Designing a minibinder against ribosome-binding factor A

A tyrosine sits in a loop of our target, offering both an aromatic ring to pack against and a hydroxyl to hydrogen bond with. It shares the site with a patch of leucines, a strand bearing threonines, and a helix rich in hydrophobic side chains. The protein is ribosome-binding factor A from Ignavibacteriota.

Here is the target sequence: MSVRQEKISSLIQETLSNIFLQKVLDPELGLVTITKTKVTPDLKIAKVYLSVYEKDKRSYVLEHIESIKGFIRSELAKKVNLRYTPELQFYIDDTMDYVEKMNEIFNNLKDDSNKENEAN

And here is our starting binder, 94 residues long: SDEERKAKLIEIKEKMEETADELKKFIKMFKDGEKDIDIEKLEQVLDKLEELINEFDALVKEDDEFFQAVLKAGKIYLSHGNQLIVLIERRAAQ

Here is the predicted structure of the unmutated complex.
Amino acid sequence: MSVRQEKISSLIQETLSNIFLQKVLDPELGLVTITKTKVTPDLKIAKVYLSVYEKDKRSYVLEHIESIKGFIRSELAKKVNLRYTPELQFYIDDTMDYVEKMNEIFNNLKDDSNKENEAN
Amino acid sequence: SDEERKAKLIEIKEKMEETADELKKFIKMFKDGEKDIDIEKLEQVLDKLEELINEFDALVKEDDEFFQAVLKAGKIYLSHGNQLIVLIERRAAQ
């Protein structure tokens, strides 16, 4: 991905994160975090990846976000000074399971160190 | 570089600590089960934030894969905490 694509992707991610916080956040939707945004080389599509705190709500969250996609894109267009506002595609980011596994490994190493100290 | 890693950690850790402090204030304020505030969810997110804050202190010398995994978890839970704060503040403004 080019430096220009990376800068545009970062701008869109930050802007969408604020839009989600200010205009989309709802108790029934739960906690939803944008973890990554990738703009295609032609800058026509932004792929937006969502982490959903309550895993059983993933389908509901995705359906709701898709149902208001036009509103979200309109808000994005108001806030970014781009010649063309990309179309939005939303995907679920399920890599948090991997992140949690890495965190568990770290805590197990910590626990093993504590056990060695207690044995003495 | 280690200096770049340390700068990223300090910036995110400070934000996580600020968010954790605000969550603690709201938990104390609404401890008696005030209305529809989900204290259990606030406590769950706070507990995870504090765990990750402590892990950030140990993180500087870990390999890059582990560093990136913990940094990602910290950013996600920081976002969760901020969203809970906004939800509470909106309810209080009604």

Every structure and binding outcome we discuss is a computational prediction, and none is measured.

At the start, the binder's third helix makes most of the contacts. Its early turns meet the target helix at Tyr98, Val99 and Met102, its middle crosses target Thr33 and Thr35, and its far end reaches target Leu21, Leu25 and Leu31. The binder's second helix meets our loop tyrosine, Tyr53, and its neighbor Glu54. Each trial mutates the best binder so far, which we call the current lead, and is compared with it.

We begin with V86L. Binder Val86, late in the third helix, rests against target Leu21 and Leu25. The predicted consequence is greatly weakened binding. The variant has no reliable placement on the target, so we can only infer that the longer leucine fits poorly where valine sits.

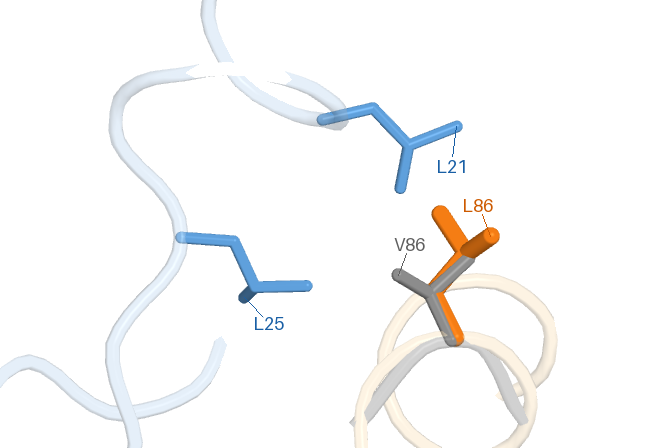
V86L is overlaid on the earlier pose beside target Leu21 and Leu25, with the old side chain gray, the new one orange and target residues blue. Throughout, dashed lines are the polar contacts of just the one model drawn; only those that persist from model to model count as bonds in the text.

Next comes F66D, early in the same helix, where binder Phe66 contacts target Met102. This is likely a setback. No trustworthy bound arrangement emerges, plausibly because a charged carboxylate is a poor replacement for a ring beside methionine.

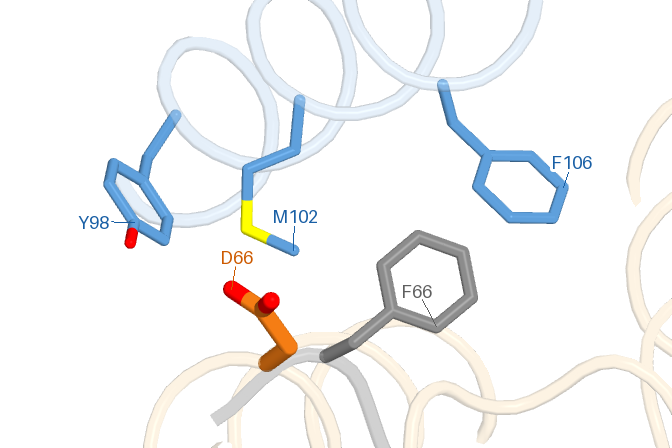
F66D is shown with target Tyr98, Met102 and Phe106.

Now take Q44F/S79M. Binder Gln44, in the second helix, hydrogen bonds to target Tyr53, while binder Ser79, in the third, touches and hydrogen bonds to target Thr33. Predicted binding worsens sharply, and the pose is uncertain. Both mutations replace a hydrogen-bonding group with hydrophobic bulk, and either could be responsible.

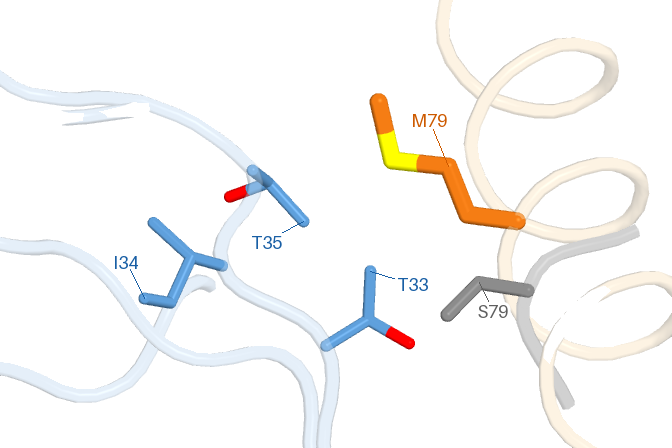
S79M is shown with target Thr33, Ile34 and Thr35.

Q83W/R90V changes the far end of the third helix. Binder Gln83 touches the target's leucine patch and hydrogen bonds to Thr33 and the Val32 backbone. Binder Arg90 bonds to the backbone of target Leu21, Gln22 and Leu25. If we introduce the pair, we expect steady binding, and we keep the starting design. Binder Trp83 lies against target Leu21 and Thr33, while Val90 makes no lasting contact. The binder shifts, giving up second-helix contacts as its Ile27 reaches target Leu31 and Tyr53 and its Lys31 pairs with target Glu54. Those gains may offset the losses.

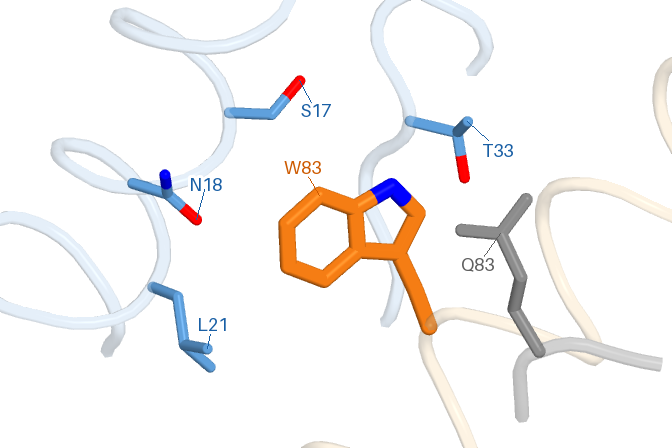
Q83W is shown with target Ser17, Asn18, Leu21 and Thr33, with the old binder overlaid on the new pose.

A73Q/Q83N shortens that same glutamine and replaces binder Ala73, a third-helix residue touching target Val99. For this variant, predicted affinity falls steeply. There is no dependable pose to inspect. Asparagine may be too short for the old hydrogen bonds, or glutamine too polar beside valine.

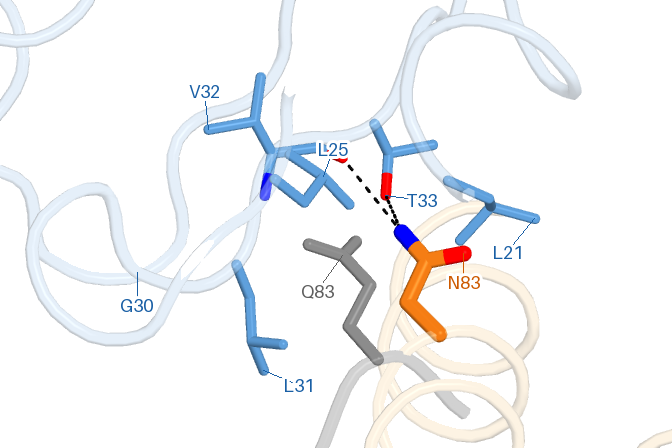
Q83N is shown with target Leu21, Leu25, Leu31, Val32 and Thr33.

We turn to E55Q in the second helix, where binder Glu55 only grazes target Asn103 and Phe106. The predicted consequence is greatly strengthened binding, and this becomes the current lead. Gln55 packs against target Phe106 and Asn107 and hydrogen bonds to the latter. Binder Glu51, Asn54 and Leu59 also gain contacts with target Asn107, Lys110 and Phe106, respectively. A neutral amide is easier to bury beside a ring than a carboxylate, which probably lets these helices settle together.

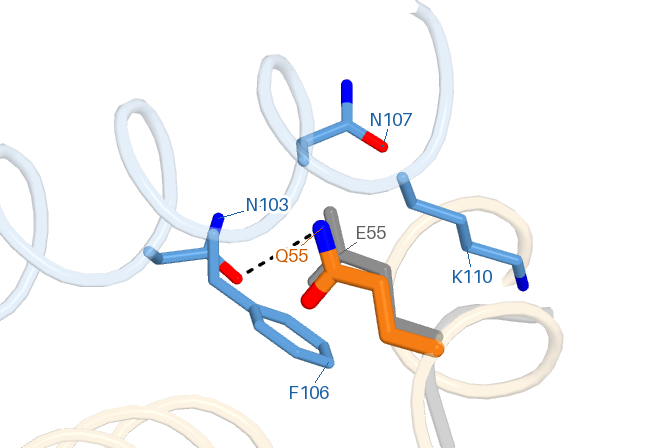
E55Q is shown with target Asn103, Phe106, Asn107 and Lys110.

On that background we try K41R/E65V. Binder Lys41, in the second helix, touches target Tyr53 and forms a salt bridge with Glu54. Binder Glu65, early in the third, lies against target Tyr98 and Met102 and hydrogen bonds to that tyrosine. The pair is likely a major setback. Arg41 keeps the salt bridge and touches target Leu31, but sits near the positive target Lys57, while Val65 hardly reaches target Tyr98. Several newly gained second-helix contacts disappear. Charge repulsion and lost packing may both contribute, despite added contacts at target Thr95 and Val99.

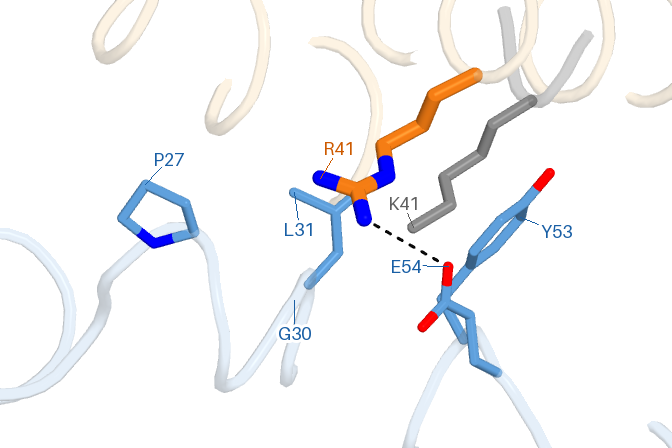
K41R is shown with target Pro27, Gly30, Leu31, Tyr53 and Glu54.

E65D/F66H changes the same glutamate along with binder Phe66, which now contacts target Met102, Ile105, Phe106 and Leu109. Modelled binding worsens. Asp65 just brushes target Met102, His66 retains only target Phe106, and the same second-helix contacts go. The smaller, more polar pair seems to cover this hydrophobic surface less well.

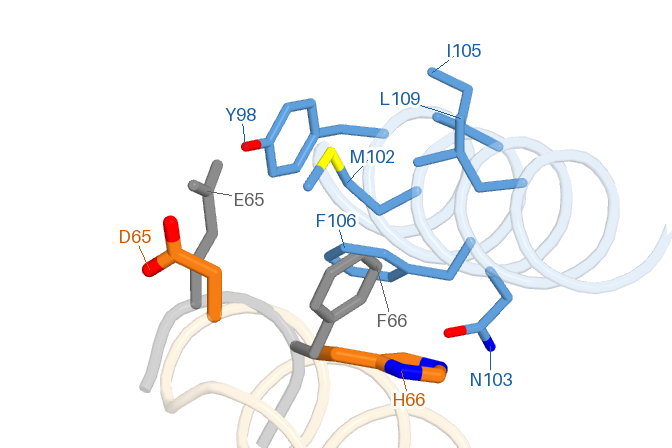
E65D/F66H is shown with target Tyr98, Met102, Ile105, Phe106 and Leu109.

K41R/E51D revisits the lysine beside target Tyr53 and Glu54 and shortens binder Glu51, a second-helix residue that hydrogen bonds to target Asn103 and touches Asn107. If we introduce both, we expect much looser binding. No convincing pose remains. K41R now appears in two large losses, which makes it suspect, although neither tests it alone.

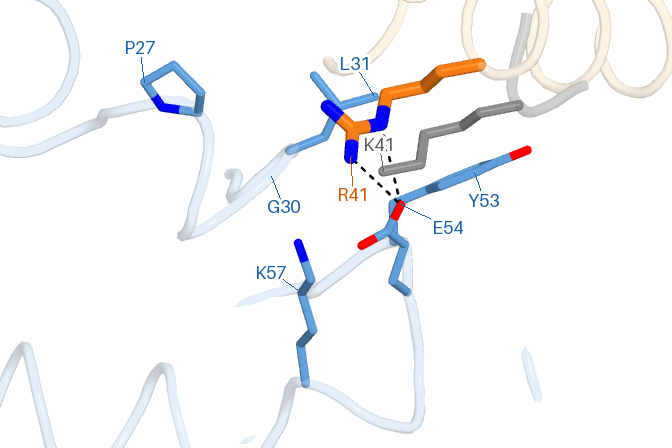
K41R is shown with target Leu31, Tyr53, Glu54 and Lys57.

Consider K35E/A73L. Binder Lys35 lies in a loop with no lasting target contact, and binder Ala73 now only skims target Val99. Predicted affinity rises, and both mutations join the current lead. Glu35 stays out of contact, while Leu73 packs against target Met96 and Val99. The pose also shifts: binder Lys41 and Gln44 release the Tyr53 loop, and first-helix Lys13, Lys24 and Ile27 reach target Asn103, Tyr53 and Leu31, respectively. Better hydrophobic filling is an attractive explanation, but we cannot separate it from the loop's charge reversal.

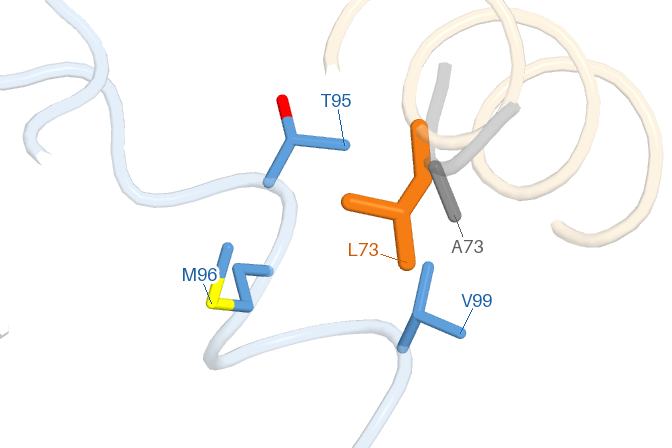
A73L is shown with target Thr95, Met96 and Val99.

Next is L87I, near the end of the third helix, where binder Leu87 rests on target Leu25 and Asp26. The computed consequence is weakened binding. Ile87 only grazes target Leu31, and binder His80 and Gln83 lose their hydrogen bonds to target Thr33. Moving the side chain's branch closer to the backbone apparently disturbs how this stretch of helix sits.

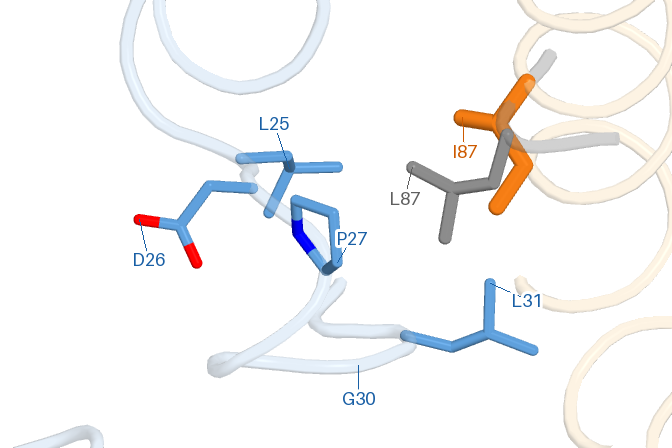
L87I is shown with target Leu25, Asp26, Pro27, Gly30 and Leu31.

In E65R/R90A, we replace binder Glu65, now scarcely touching target Tyr98, and binder Arg90, which bonds to the backbone of target Leu21 and Leu25. This is likely a setback. Arg65 packs against target Tyr98, but Ala90 has no stable contact, and the same hydrogen bonds to target Thr33 vanish. Arg90 may steady this end of the helix, though its earlier replacement is tolerated alongside Q83W, and E65R could share the blame.

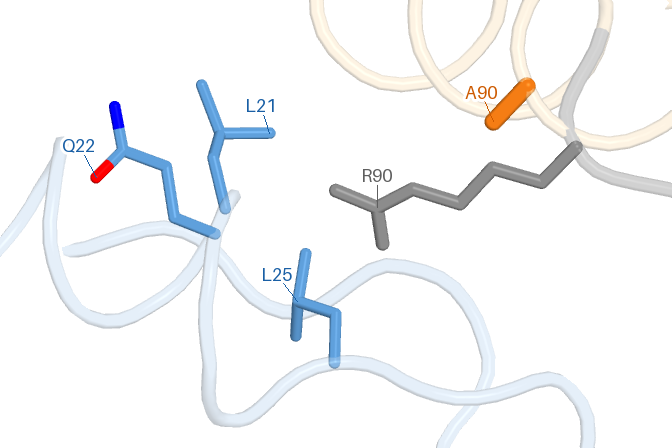
R90A is shown with target Leu21, Gln22 and Leu25.

K61G/N82F changes binder Lys61, in a loop, and binder Asn82, in the third helix, neither of which keeps contact with the target. Predicted binding improves, and we carry both forward. The new residues make no lasting contact either, although binder Val86 gains target Leu25 and binder Leu87 gains target Pro27. Direct contacts at the mutated positions do not explain the gain, which may come through the binder's own shape.

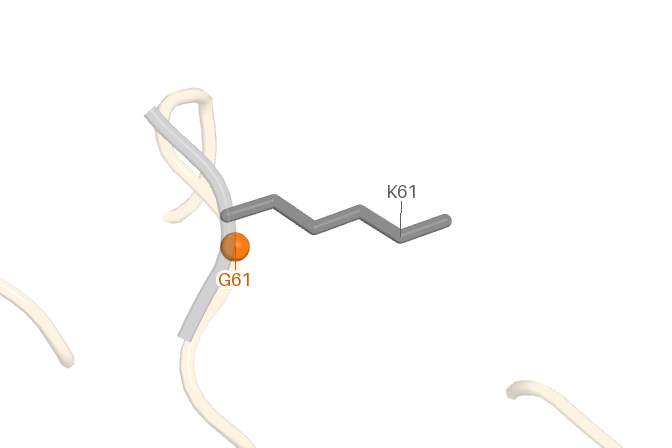
K61G is shown with no target residue near enough to draw.

In the first helix we try E17D, where binder Glu17 hydrogen bonds to target Asn103. Computed affinity stays level, and the current lead stands. The shorter Asp17 loses that contact, suggesting that the bond contributes little.

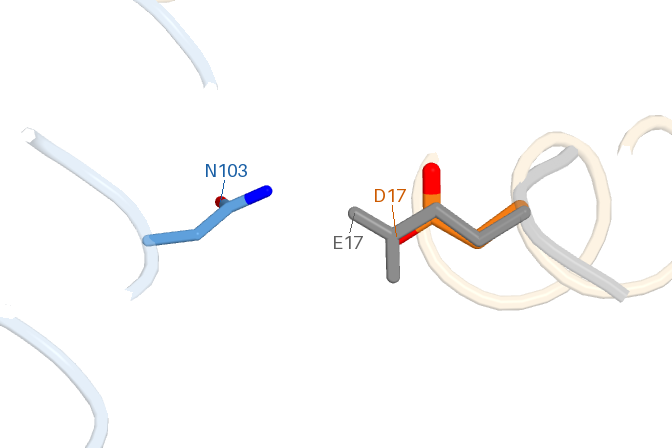
E17D is shown with target Asn103.

Now take K31R/H80W. Binder Lys31, in the first helix, touches target Glu54 and forms a salt bridge with it. Binder His80, in the third, contacts target Leu31, Val32, Thr33 and Tyr53 and hydrogen bonds to Thr33. If we introduce both, we expect steady binding, so neither is kept. Arg31 preserves the salt bridge. Trp80 bonds to target Thr33 and the Leu31 backbone and extends its packing to Ser51, Val52 and Met96. There seems to be room for a larger ring, without a clear reward.

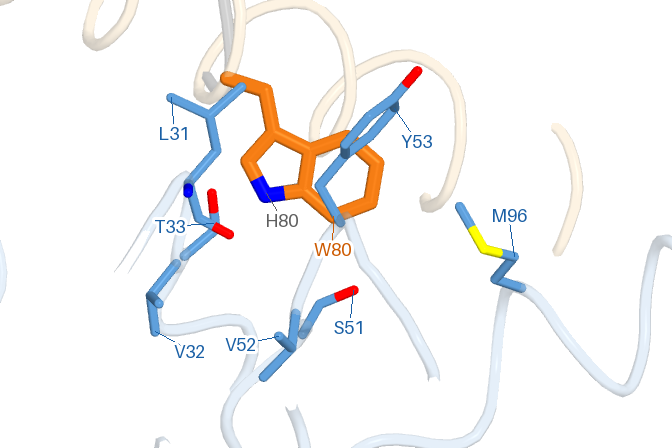
H80W is shown with target Leu31, Thr33, Ser51, Val52, Tyr53 and Met96.

F66D/H80Y replaces that histidine together with binder Phe66, which now lies against target Val99, Met102 and Phe106. For this variant, predicted affinity falls a long way. Asp66 has no stable contact, while Tyr80 packs against target Leu31 and Tyr53 and bonds to Ser51 and the Tyr53 backbone. The binder shifts, trading first-helix contacts for earlier second-helix ones. F66D is unfavorable alone in the starting design, so it probably contributes here, though we cannot clear H80Y.

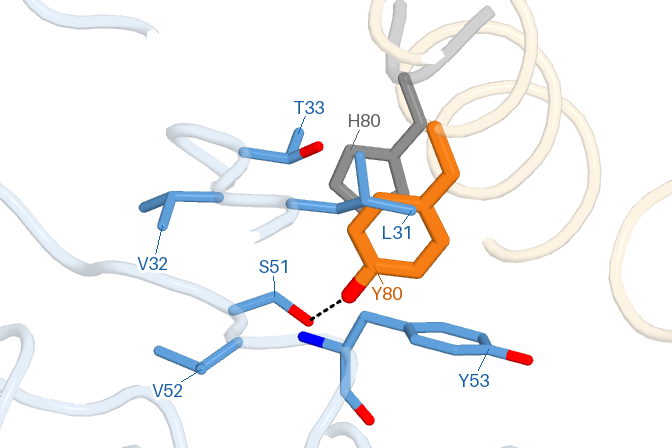
H80Y is shown with target Leu31, Thr33, Ser51 and Tyr53.

H80F/L87W changes the histidine again, along with binder Leu87, which touches target Leu25, Asp26 and Pro27. The predicted consequence is preserved binding, and the current lead stays. Phe80 keeps the histidine's packing and adds target Ser51, but cannot hydrogen bond to Thr33. Trp87 covers target Asp26, Pro27, Gly30 and Leu31. Binder Gln83 and Val86 lose target Leu25, and Gln83 also loses its bond to target Thr33. Broader aromatic packing may balance these losses.

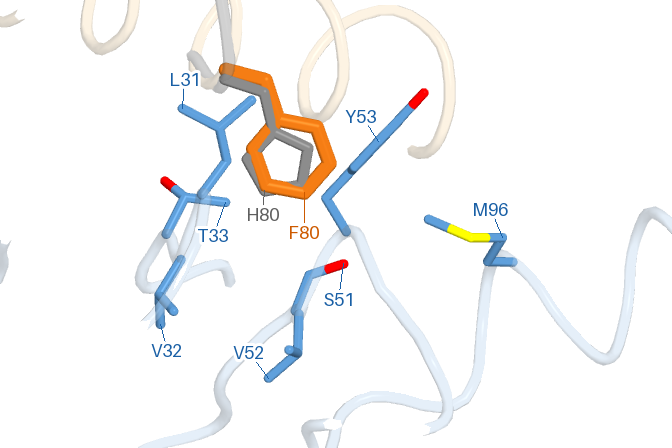
H80F is shown with target Leu31, Val32, Thr33, Ser51 and Tyr53.

Our best design therefore carries K35E/E55Q/K61G/A73L/N82F. It is predicted to bind far better than the start, with a confidently modelled interface.

Here is its sequence: SDEERKAKLIEIKEKMEETADELKKFIKMFKDGEEDIDIEKLEQVLDKLEELINQFDALVGEDDEFFQAVLKLGKIYLSHGFQLIVLIERRAAQ

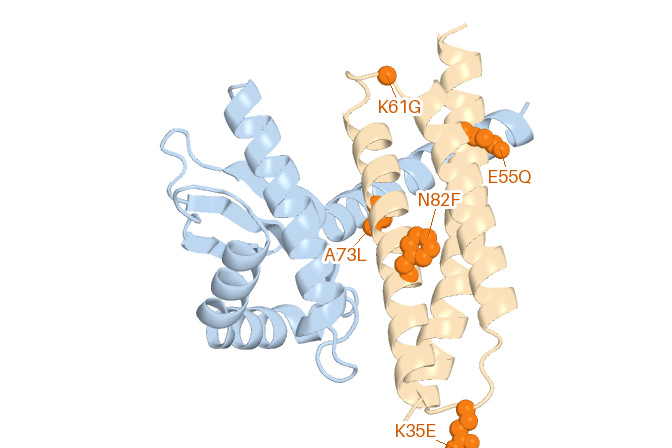
The final complex shows the target in pale blue and the binder in pale orange, with side chains that differ from the start as orange spheres.

So what does this target want? The predictions favor a long binder helix with hydrophobic groups toward both ends. Binder Phe66 and Leu73 cover the target helix from Met96 to Phe106, while binder Val86 and Leu87 fit against target Leu21 and the Leu25 loop, with binder Arg90 bonding to the backbone nearby. In between, binder Lys72 pairs with target Asp93, binder Ile76 covers target Thr35, and binder Ser79, His80 and Gln83 supply hydrogen bonds to target Thr33. Position 80 also accepts tryptophan or phenylalanine in the combinations tried. From the binder's first helix, Lys24 and Ile27 pack against target Tyr53, and Lys31 offers a positive charge to target Glu54.

The predictions also favor glutamine over glutamate at binder position 55 in the earlier pose, although it is not among the final contacts. They argue against aspartate at binder position 66, leucine at 86 and isoleucine at 87, and, less certainly, against arginine at 41. Around the target's leucine patch, they favor a closely matched shape, since even a conservative hydrophobic swap can cost predicted affinity.